# Nanobody mutations at the interface with a HicB antitoxin

The target is a type II toxin-antitoxin system HicB family antitoxin from Cytophagales.

Target sequence: MEKKHPEEHIKINRTKSERRFQAELRLVSFKDGEFFMNYIPSLNLTGYGDTDEEARHMLMDIVLKDYIDNLMHLPESDLYIELRQYGWVRKPFLTKQLRNIQFLDTNTIKDTFNLPAETVIEEKYVTA

Starting nanobody, numbered sequentially along the chain: EVQLLESGGGLVQPGGSLRLSCAASGFWFSSHQMSWVRQAPGKGPEWVSGISNSGGATYYAASVKGRFTISRDNSKNTLYLQMNSLRAEDTAVYYCARLLFGESGWGIMPRGQGTLVTVSS

Backbone model:
């Protein structure tokens, strides 16, 4: 497989006294009409606003945190089932770590959001 | 299969209230952001309100802020929109939808038939 971009990963630590979610996630941004949009394809989460900063804040500081909290309160099997639907699989012998076996390219993202073909989609990787 | 069923619309006088419901099935409801979108006759779709997966964060279009309240009950797979202080310009067919989209994203998300809200004296 050709690696033209950083890989995403999730690491989950669950002990009796502590629950920790760590991730490196692909975040894409674009305009949709008058809104700035931020989107994490591998978790199917969005944020929007009148500015890119506002959209980023909504996604990273509100929506994603809410999602992680919900996820970390699931029974272990349900947690991995939820992530599997977005292509996250546990690594062999490193079962606290997950990798994503799916990748939504920019054309698929444009189709998903019904965007004009000429829409500029910017990509970055963020730490959660 | 993903199904979204809106209900609760009707005829109401200006200043009145209605509560809309959206029954969801065919997907893990509690793992999805949800939205209300409305479409007035002869106009394009307008995003109205959105809610995070758990219901902890809510978002509103400026035209409805302070008058409408979005909520969800994840144990019942149901999304709600409480509409107060209704105005004639709120007249539209209201739809619930998964994932928050801007104007151009409307055509690809699953939606039901909608529920008609008519505000008229």
């Amino acid at each position: 497989m050709e690696k033209k971009h950083p890989e995403e990963h999730i690491k989950i630590n669950r002990t009796k006294s502590e629950r920790r979610f760590q991730a490196e996630l692909r975040l894409v941004s674009f305009k949709d009409g008058e809104f700035f949009m931020n989107y994490i394809p591998s978790l199917n989460l969005t944020g929007y606003g009148d500015t890119d900063e506002e959209a980023r804040h909504m996604l990273m500081d509100i929506v994603l945190k809410d999602y992680i909290d919900n996820l970390m309160h699931l029974p272990e099997s349900d947690l991995y089932i939820e992530l599997r639907q977005y292509g996250w699989v546990r690594k062999p012998f490193l079962t606290k770590q997950l990798r994503n076996i799916q990748f939504l390219d920019t054309n698929t993202i444009k189709d998903t959001f019904n965007l004009p073909a000429e829409t500029v989609i910017e990509e970055k990787y963020v730490t959660a | 299969e993903v199904q979204l069923l809106e209900s609760g619309g009707g005829l109401v006088q200006p200043g009145g209230s209605l509560r809309l419901s959206c029954a969801a099935s065919g997907f893990w409801f509690s793992s999805h952001q949800m939205s209300w979108v409305r479409q007035a006759p002869g106009k394009g779709p307008e995003w109205v309100s959105g809610i995070s997966n758990s219901g902890g964060a809510t978002y509103y279009a400026a035209s409805v802020k302070g008058r409408f309240t979005i909520s969800r009950d994840n144990s019942k797979n149901t999304l709600y929109l409480q509409m107060n202080s209704l105005r004639a310009e709120d007249t539209a067919v209201y739809y619930c939808a998964r994932l928050l989209f801007g104007e151009s994203g409307w055509g690809i998300m699953p939606r039901g038939q909608g529920t008609l809200v008519t505000v008229s004296s």

All structures here are predicted, and every outcome reflects a computed assessment of the interface, not a measurement.

## Trial 1: W28I/A57Y

The calculation favors W28I/A57Y over the starting nanobody, so this variant becomes the parent, the design on which further mutations are made. The start cannot be placed reliably on the target. Now Ile28 in CDR1 rests against target Leu74 and Asp78, and Tyr57 in CDR2 against target Met58 and Ile62. Both plausibly cover hydrophobic surface, though their separate contributions are unknown.

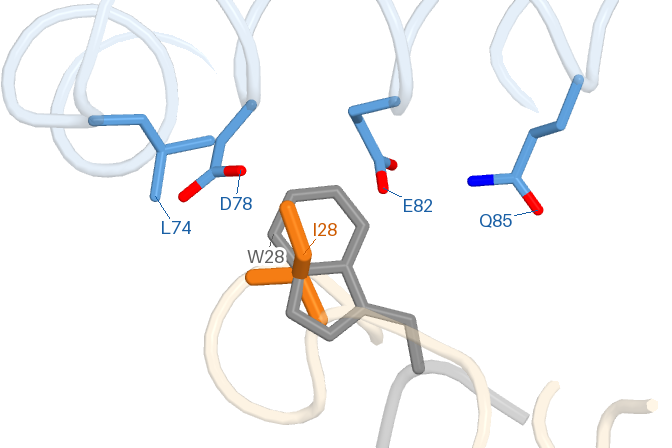
W28I, with the old side chain gray, the new one orange, and target Leu74, Asp78, Glu82 and Gln85 blue. Dashes in these pictures mark polar contacts in a single prediction; the description keeps to bonds found in a majority of the models.

## Trial 2: S31R/R98K

S31R/R98K is inferior by the score, and the parent stays. In CDR1, Ser31 touches target Tyr67 and hydrogen-bonds to Asn70; Arg31 instead bonds to the Asn70 backbone and reaches Leu74, giving up Tyr67. In CDR3, Lys98 only grazes the target, as Arg98 does. Either mutation could be responsible.

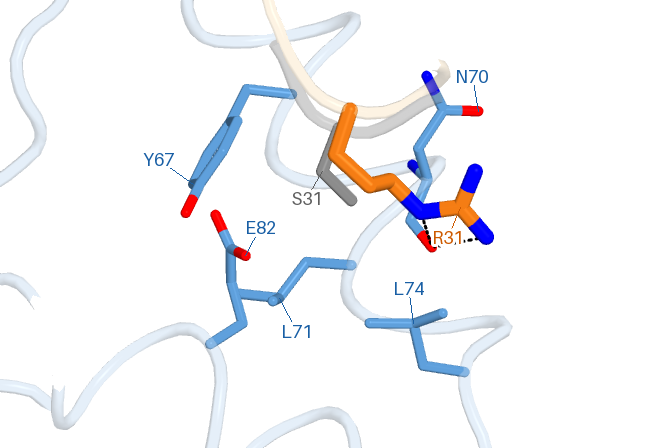
S31R among target Tyr67, Asn70, Leu71, Leu74 and Glu82.

## Trial 3: I28Y/H32Y

The CDR1 pair I28Y/H32Y is strongly disfavored by the calculation. In the parent, Ile28 meets target Leu74 and Asp78, while His32 hydrogen-bonds to target Glu82 and Tyr86. The variant has no dependable placement. The longer tyrosine may be unable to reproduce histidine's bonding geometry, but Tyr28 could also contribute.

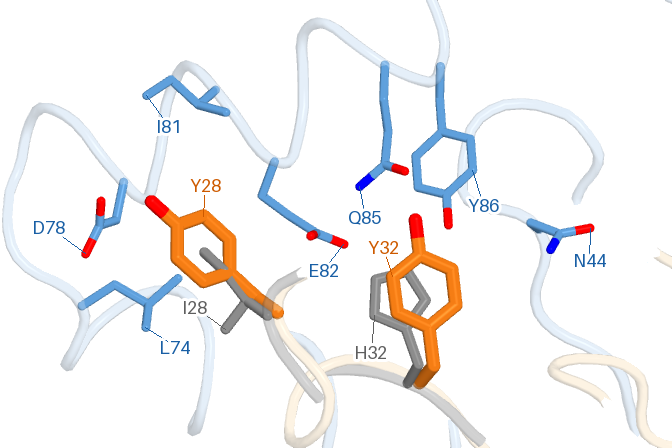
I28Y/H32Y laid onto the parent's pose, near target Leu74, Asp78, Glu82 and Tyr86.

## Trial 4: N53R/L100W

N53R/L100W is expected to reduce affinity greatly. Asn53 in CDR2 only brushes target Val63, Asp66 and Tyr67, whereas Leu100 in CDR3 lies against target Tyr48. Both replacements are bulkier, so crowding is possible, but the predicted complex is too uncertain to show it.

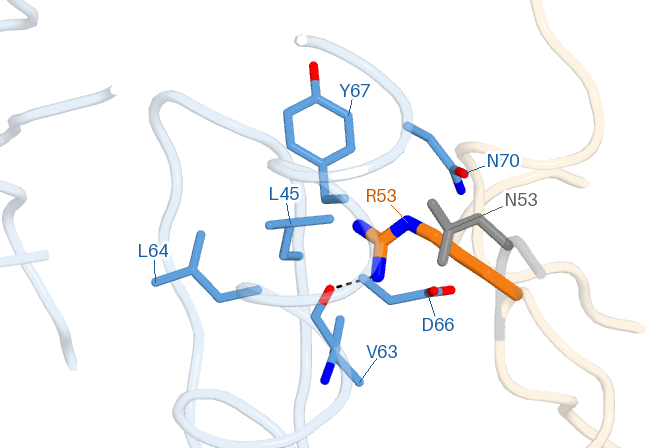
N53R beside target Val63, Asp66, Tyr67 and Asn70.

## Trial 5: R98F/F101M

R98F/F101M, in CDR3, is computed to be unfavorable. Arg98 makes only glancing contact with target Gln85 and Tyr86, as does Phe101 with target Tyr48 and Thr112. These light contacts do not explain why the variant loses its well-defined orientation.

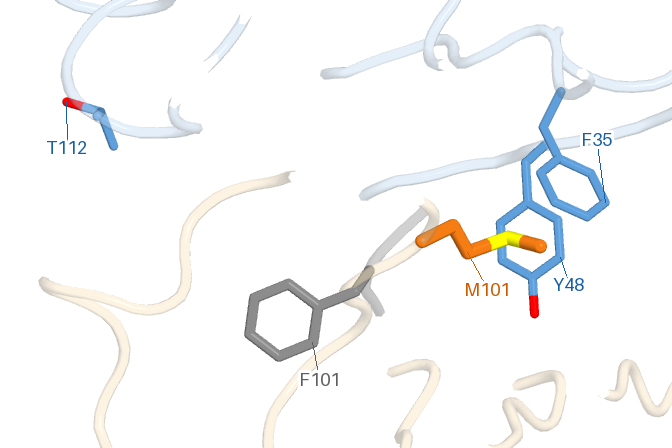
F101M with target Phe35, Tyr48 and Thr112.

## Trial 6: L99G/L100P

The calculation disfavors L99G/L100P. The parent's two leucines lie along a target strand, Leu99 on Asn44 and Thr46, and Leu100 on Tyr48. Glycine removes a side chain, while proline restricts the backbone and removes its amide hydrogen. Either could explain why the variant no longer settles into a clear position.

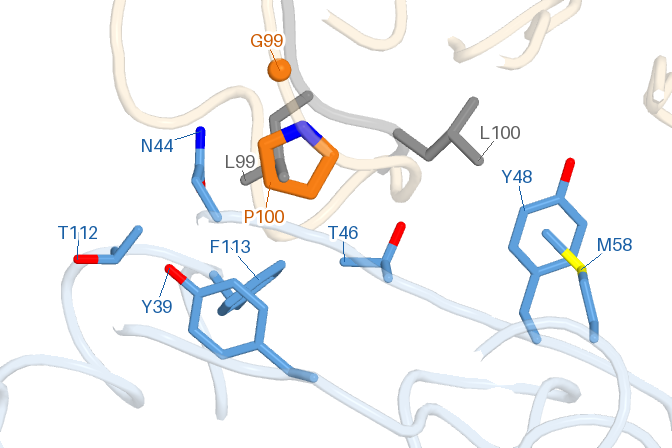
L99G/L100P near target Tyr39, Asn44, Thr46 and Tyr48.

## Trial 7: G102Y/E103D

By the score, G102Y/E103D is inferior to the parent. In CDR3, Gly102 skims target Asp32 and Met37, and Glu103 bonds through its backbone to Asp32 while leaning on Phe35. The variant's contacts are uncertain, but replacing a flexible glycine and shortening its neighbor may disturb the loop's fit.

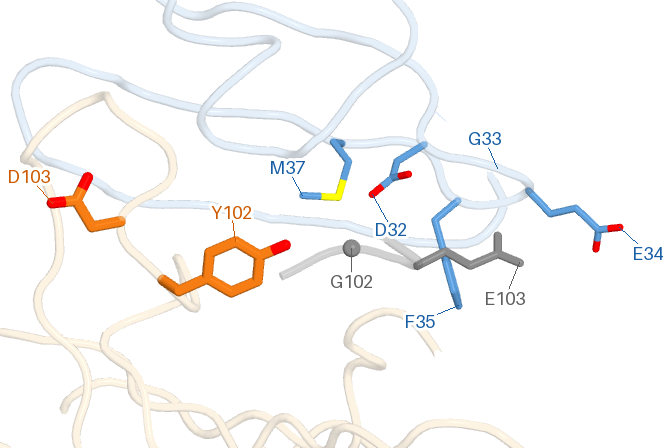
G102Y/E103D laid onto the parent's pose, beside target Asp32, Phe35 and Met37.

## Trial 8: S31R

On its own, S31R is computed to be highly unfavorable. The parent's Ser31 contacts target Tyr67 and Asn70, whereas the variant yields no trustworthy arrangement. This isolates arginine as harmful, perhaps because a long, charged side chain suits this site poorly. Why the loss is milder alongside R98K in trial 2 is unclear.

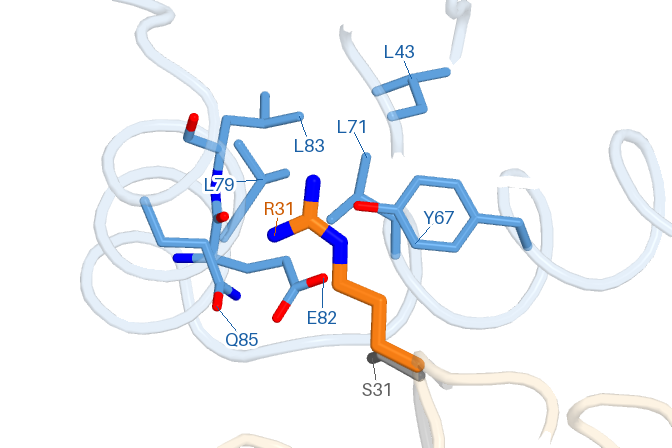
S31R laid onto the parent's pose, with target Tyr67, Leu71, Glu82 and Gln85.

## Trial 9: S31L/I108N

S31L/I108N is expected to enhance affinity greatly and becomes the new parent. Leu31 gives up serine's hydrogen bond but nestles among target Tyr67, Asn70, Leu71 and Glu82, suggesting a site that rewards nonpolar packing. In CDR3, Ile108 scarcely reaches target Asp111 and Thr112, whereas Asn108 forms a backbone-to-backbone hydrogen bond with Asp111.

Elsewhere, binder Gln33 and Leu100 gain packing against target Thr46, and the Arg98 backbone bonds to target Asn44. The credit belongs to the pair, since neither mutation is tested alone.

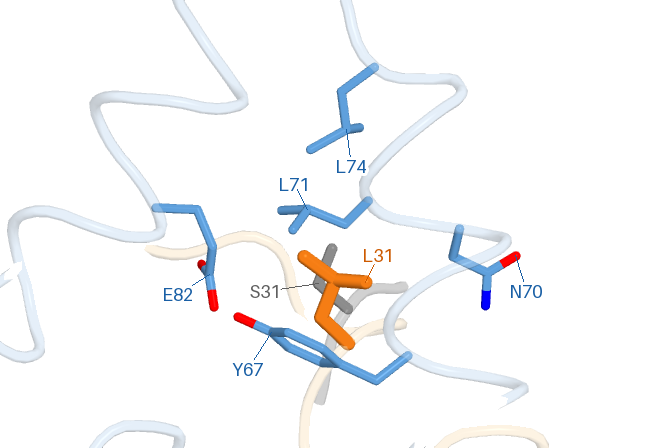
S31L among target Tyr67, Asn70, Leu71, Leu74 and Glu82.

## Trial 10: S104D

S104D is disfavored by the calculation. Ser104 in CDR3 bonds through its backbone to target Asp32 and Asn114, and through its hydroxyl to Asp32. Asp104 keeps no consistent contact, plausibly because the two carboxylates repel. The nanobody shifts, gaining some contacts but losing its backbone bonds to target Asn44 and Thr46.

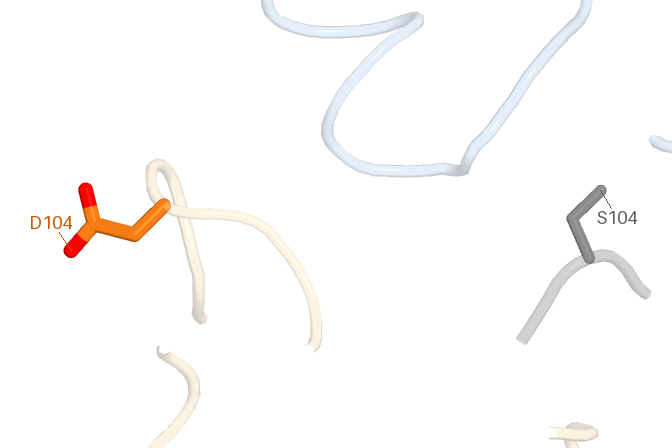
S104D with the parent laid onto the new pose, where no target residue is close enough to be drawn.

## Trial 11: Q33H

Q33H is far inferior by the score. Gln33 in CDR1 hydrogen-bonds to the backbone of target Thr46 and fits against Thr46 and Val63. With histidine, no reliable complex emerges. A rigid ring probably cannot match the reach of glutamine's flexible amide.

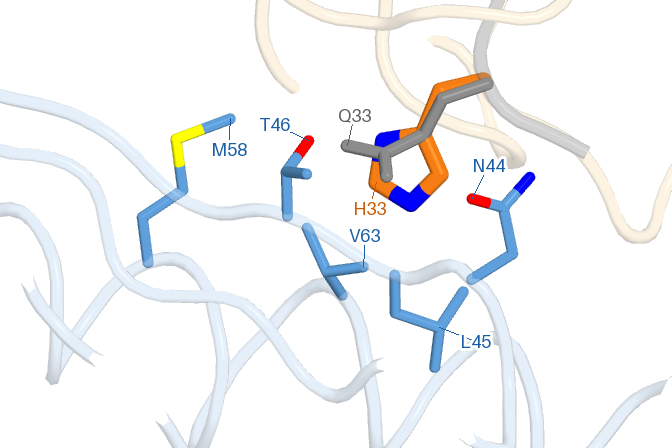
Q33H near target Asn44, Leu45, Thr46 and Val63.

## Trial 12: L100H/G105M

The CDR3 pair L100H/G105M is expected to reduce affinity. Leu100 covers target Thr46 and Tyr48 and makes a backbone bond to Thr46, but His100 holds no lasting contact. Met105 packs against target Thr112, which glycine only skims, yet the nanobody shifts and its His32 loses packing with target Tyr86. A polar ring may be a poor substitute for leucine, though Met105 could also drive the shift.

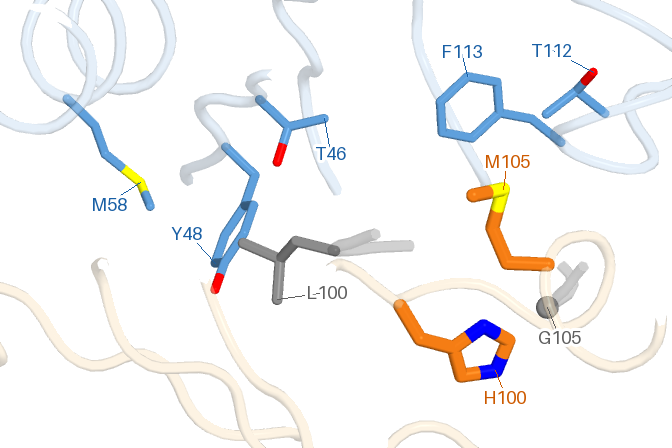
L100H/G105M with target Thr46, Tyr48, Thr112 and Phe113.

## Trial 13: L31Y/F101N

The calculation strongly disfavors L31Y/F101N. Tyr31 bonds to the backbone of target Asn70 but trades contact with Leu71 for Leu74. Asn101 loses the packing that Phe101 makes against target Thr112 and Phe113, and binder Leu99 parts from target Tyr39 and Asn44. The lost packing seems to outweigh the added bond.

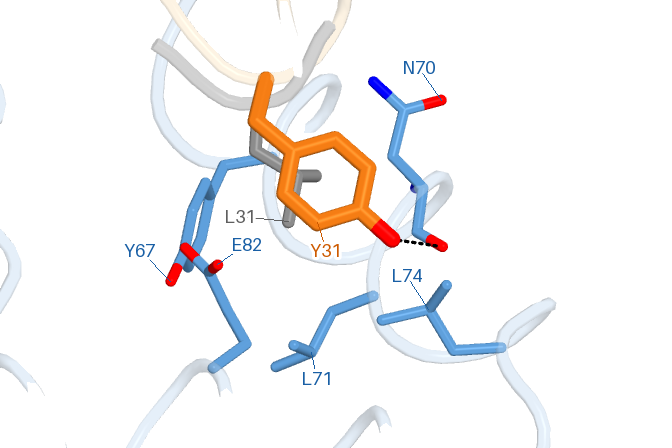
L31Y among target Tyr67, Asn70, Leu71, Leu74 and Glu82.

## Trial 14: R98H/M109V

R98H/M109V, in CDR3, is superior by the score and is carried forward as the parent. His98 keeps the backbone bond to target Asn44, while its side chain bonds to Tyr86 in place of arginine's partner, Gln85. Val109 rests on target Thr112, as methionine does. Binder Glu103 gains contact with target Gly33, and Gly107 loses a backbone bond to target Asp111. The compact side chains may fit better, but their effects cannot be separated.

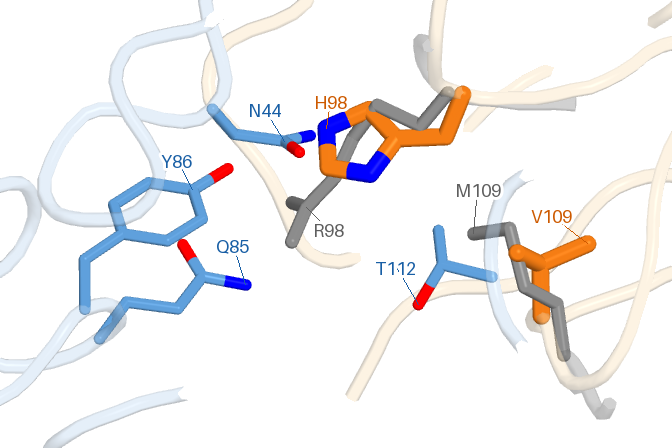
R98H/M109V with target Asn44, Gln85, Tyr86 and Thr112.

## Trial 15: F101Y/N108R

F101Y/N108R is computed to be unfavorable. Phe101 lies against target Phe113, whereas Tyr101 merely grazes target Tyr86. Arg108 loses the backbone bond to target Asp111, and binder His98 loses its bonds to Asn44 and Tyr86. The added hydroxyl, the long charged side chain, or both may unseat CDR3.

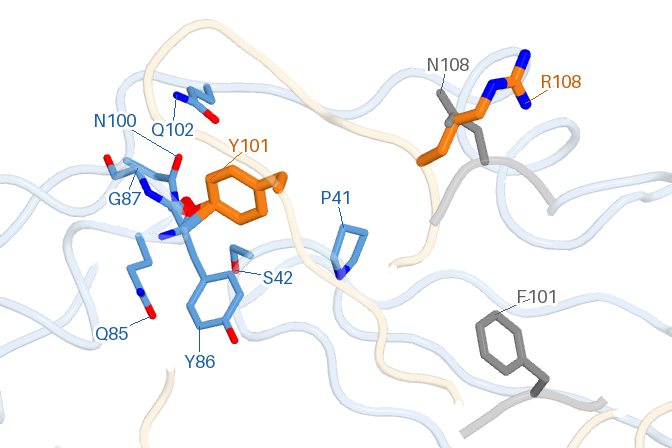
F101Y/N108R with the parent laid onto the new pose, near target Pro41, Ser42, Gln85 and Tyr86.

## Trial 16: L31I/N108P

L31I/N108P is expected to reduce affinity sharply. Ile31 retains target Tyr67, Asn70 and Glu82 but misses Leu71, perhaps because it branches closer to the backbone than leucine. Pro108, which has no amide hydrogen, loses the backbone bond to target Asp111. Either loss could matter.

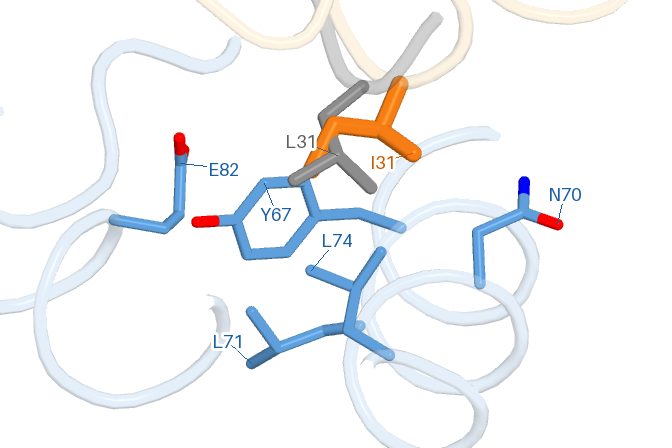
L31I among target Tyr67, Asn70, Leu71, Leu74 and Glu82.

## Trial 17: W106F

W106F is favored by the calculation and is kept. Both tryptophan and the smaller phenylalanine at this CDR3 position only brush target Thr112 and Asn114, so the contacts do not explain the gain.

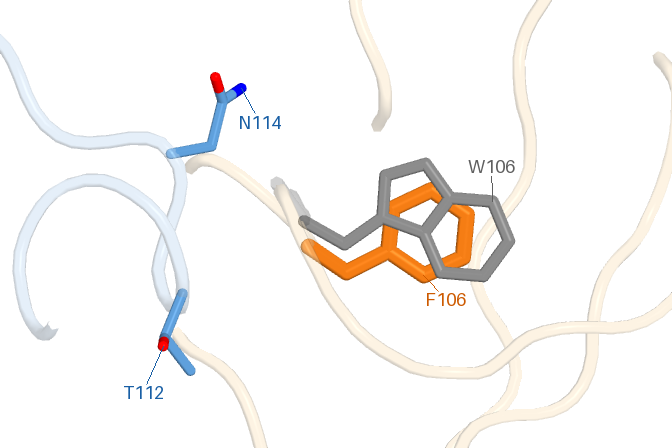
W106F beside target Thr112 and Asn114.

## What this target wants from a binder

The best design of the series carries W28I/S31L/A57Y/R98H/W106F/I108N/M109V. It is far superior to the start by the score, and its interface is predicted with confidence.

Final sequence: EVQLLESGGGLVQPGGSLRLSCAASGFIFSLHQMSWVRQAPGKGPEWVSGISNSGGYTYYAASVKGRFTISRDNSKNTLYLQMNSLRAEDTAVYYCAHLLFGESGFGNVPRGQGTLVTVSS

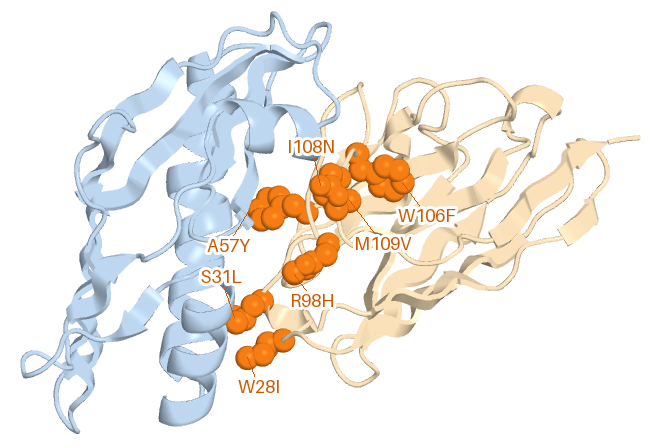
The final complex, with the target pale blue, the binder pale orange and side chains that differ from the start as orange spheres.

Against the target's helices, the predictions favor nonpolar packing flanked by hydrogen bonds. Binder Leu31 reaches target Tyr67 and Leu71, Ile28 covers nearby Leu74, and Tyr57 meets Ile62. Binder His32 and His98 both bond to target Tyr86, with His32 also engaging Glu82.

Along the target strand from Asn44 to Tyr48, the favored designs keep a flexible amide at binder position 33 and leucines at 99 and 100, with backbone bonds from 98 and 100. Further along CDR3, they place a nonpolar ring at 101 against target Phe113 and a small hydroxyl at 104 beside target Asp32. The backbone of binder Asn108 bonds to target Asp111, and phenylalanine is preferred to tryptophan at 106.

The clearest things to avoid come from single mutations: arginine at binder position 31, histidine at 33 and aspartate at 104. With less certainty, because the mutations come in pairs, the predictions also argue against proline at 100 or 108, polar replacements at 100 or 101, and tyrosine at 28, 31 or 32.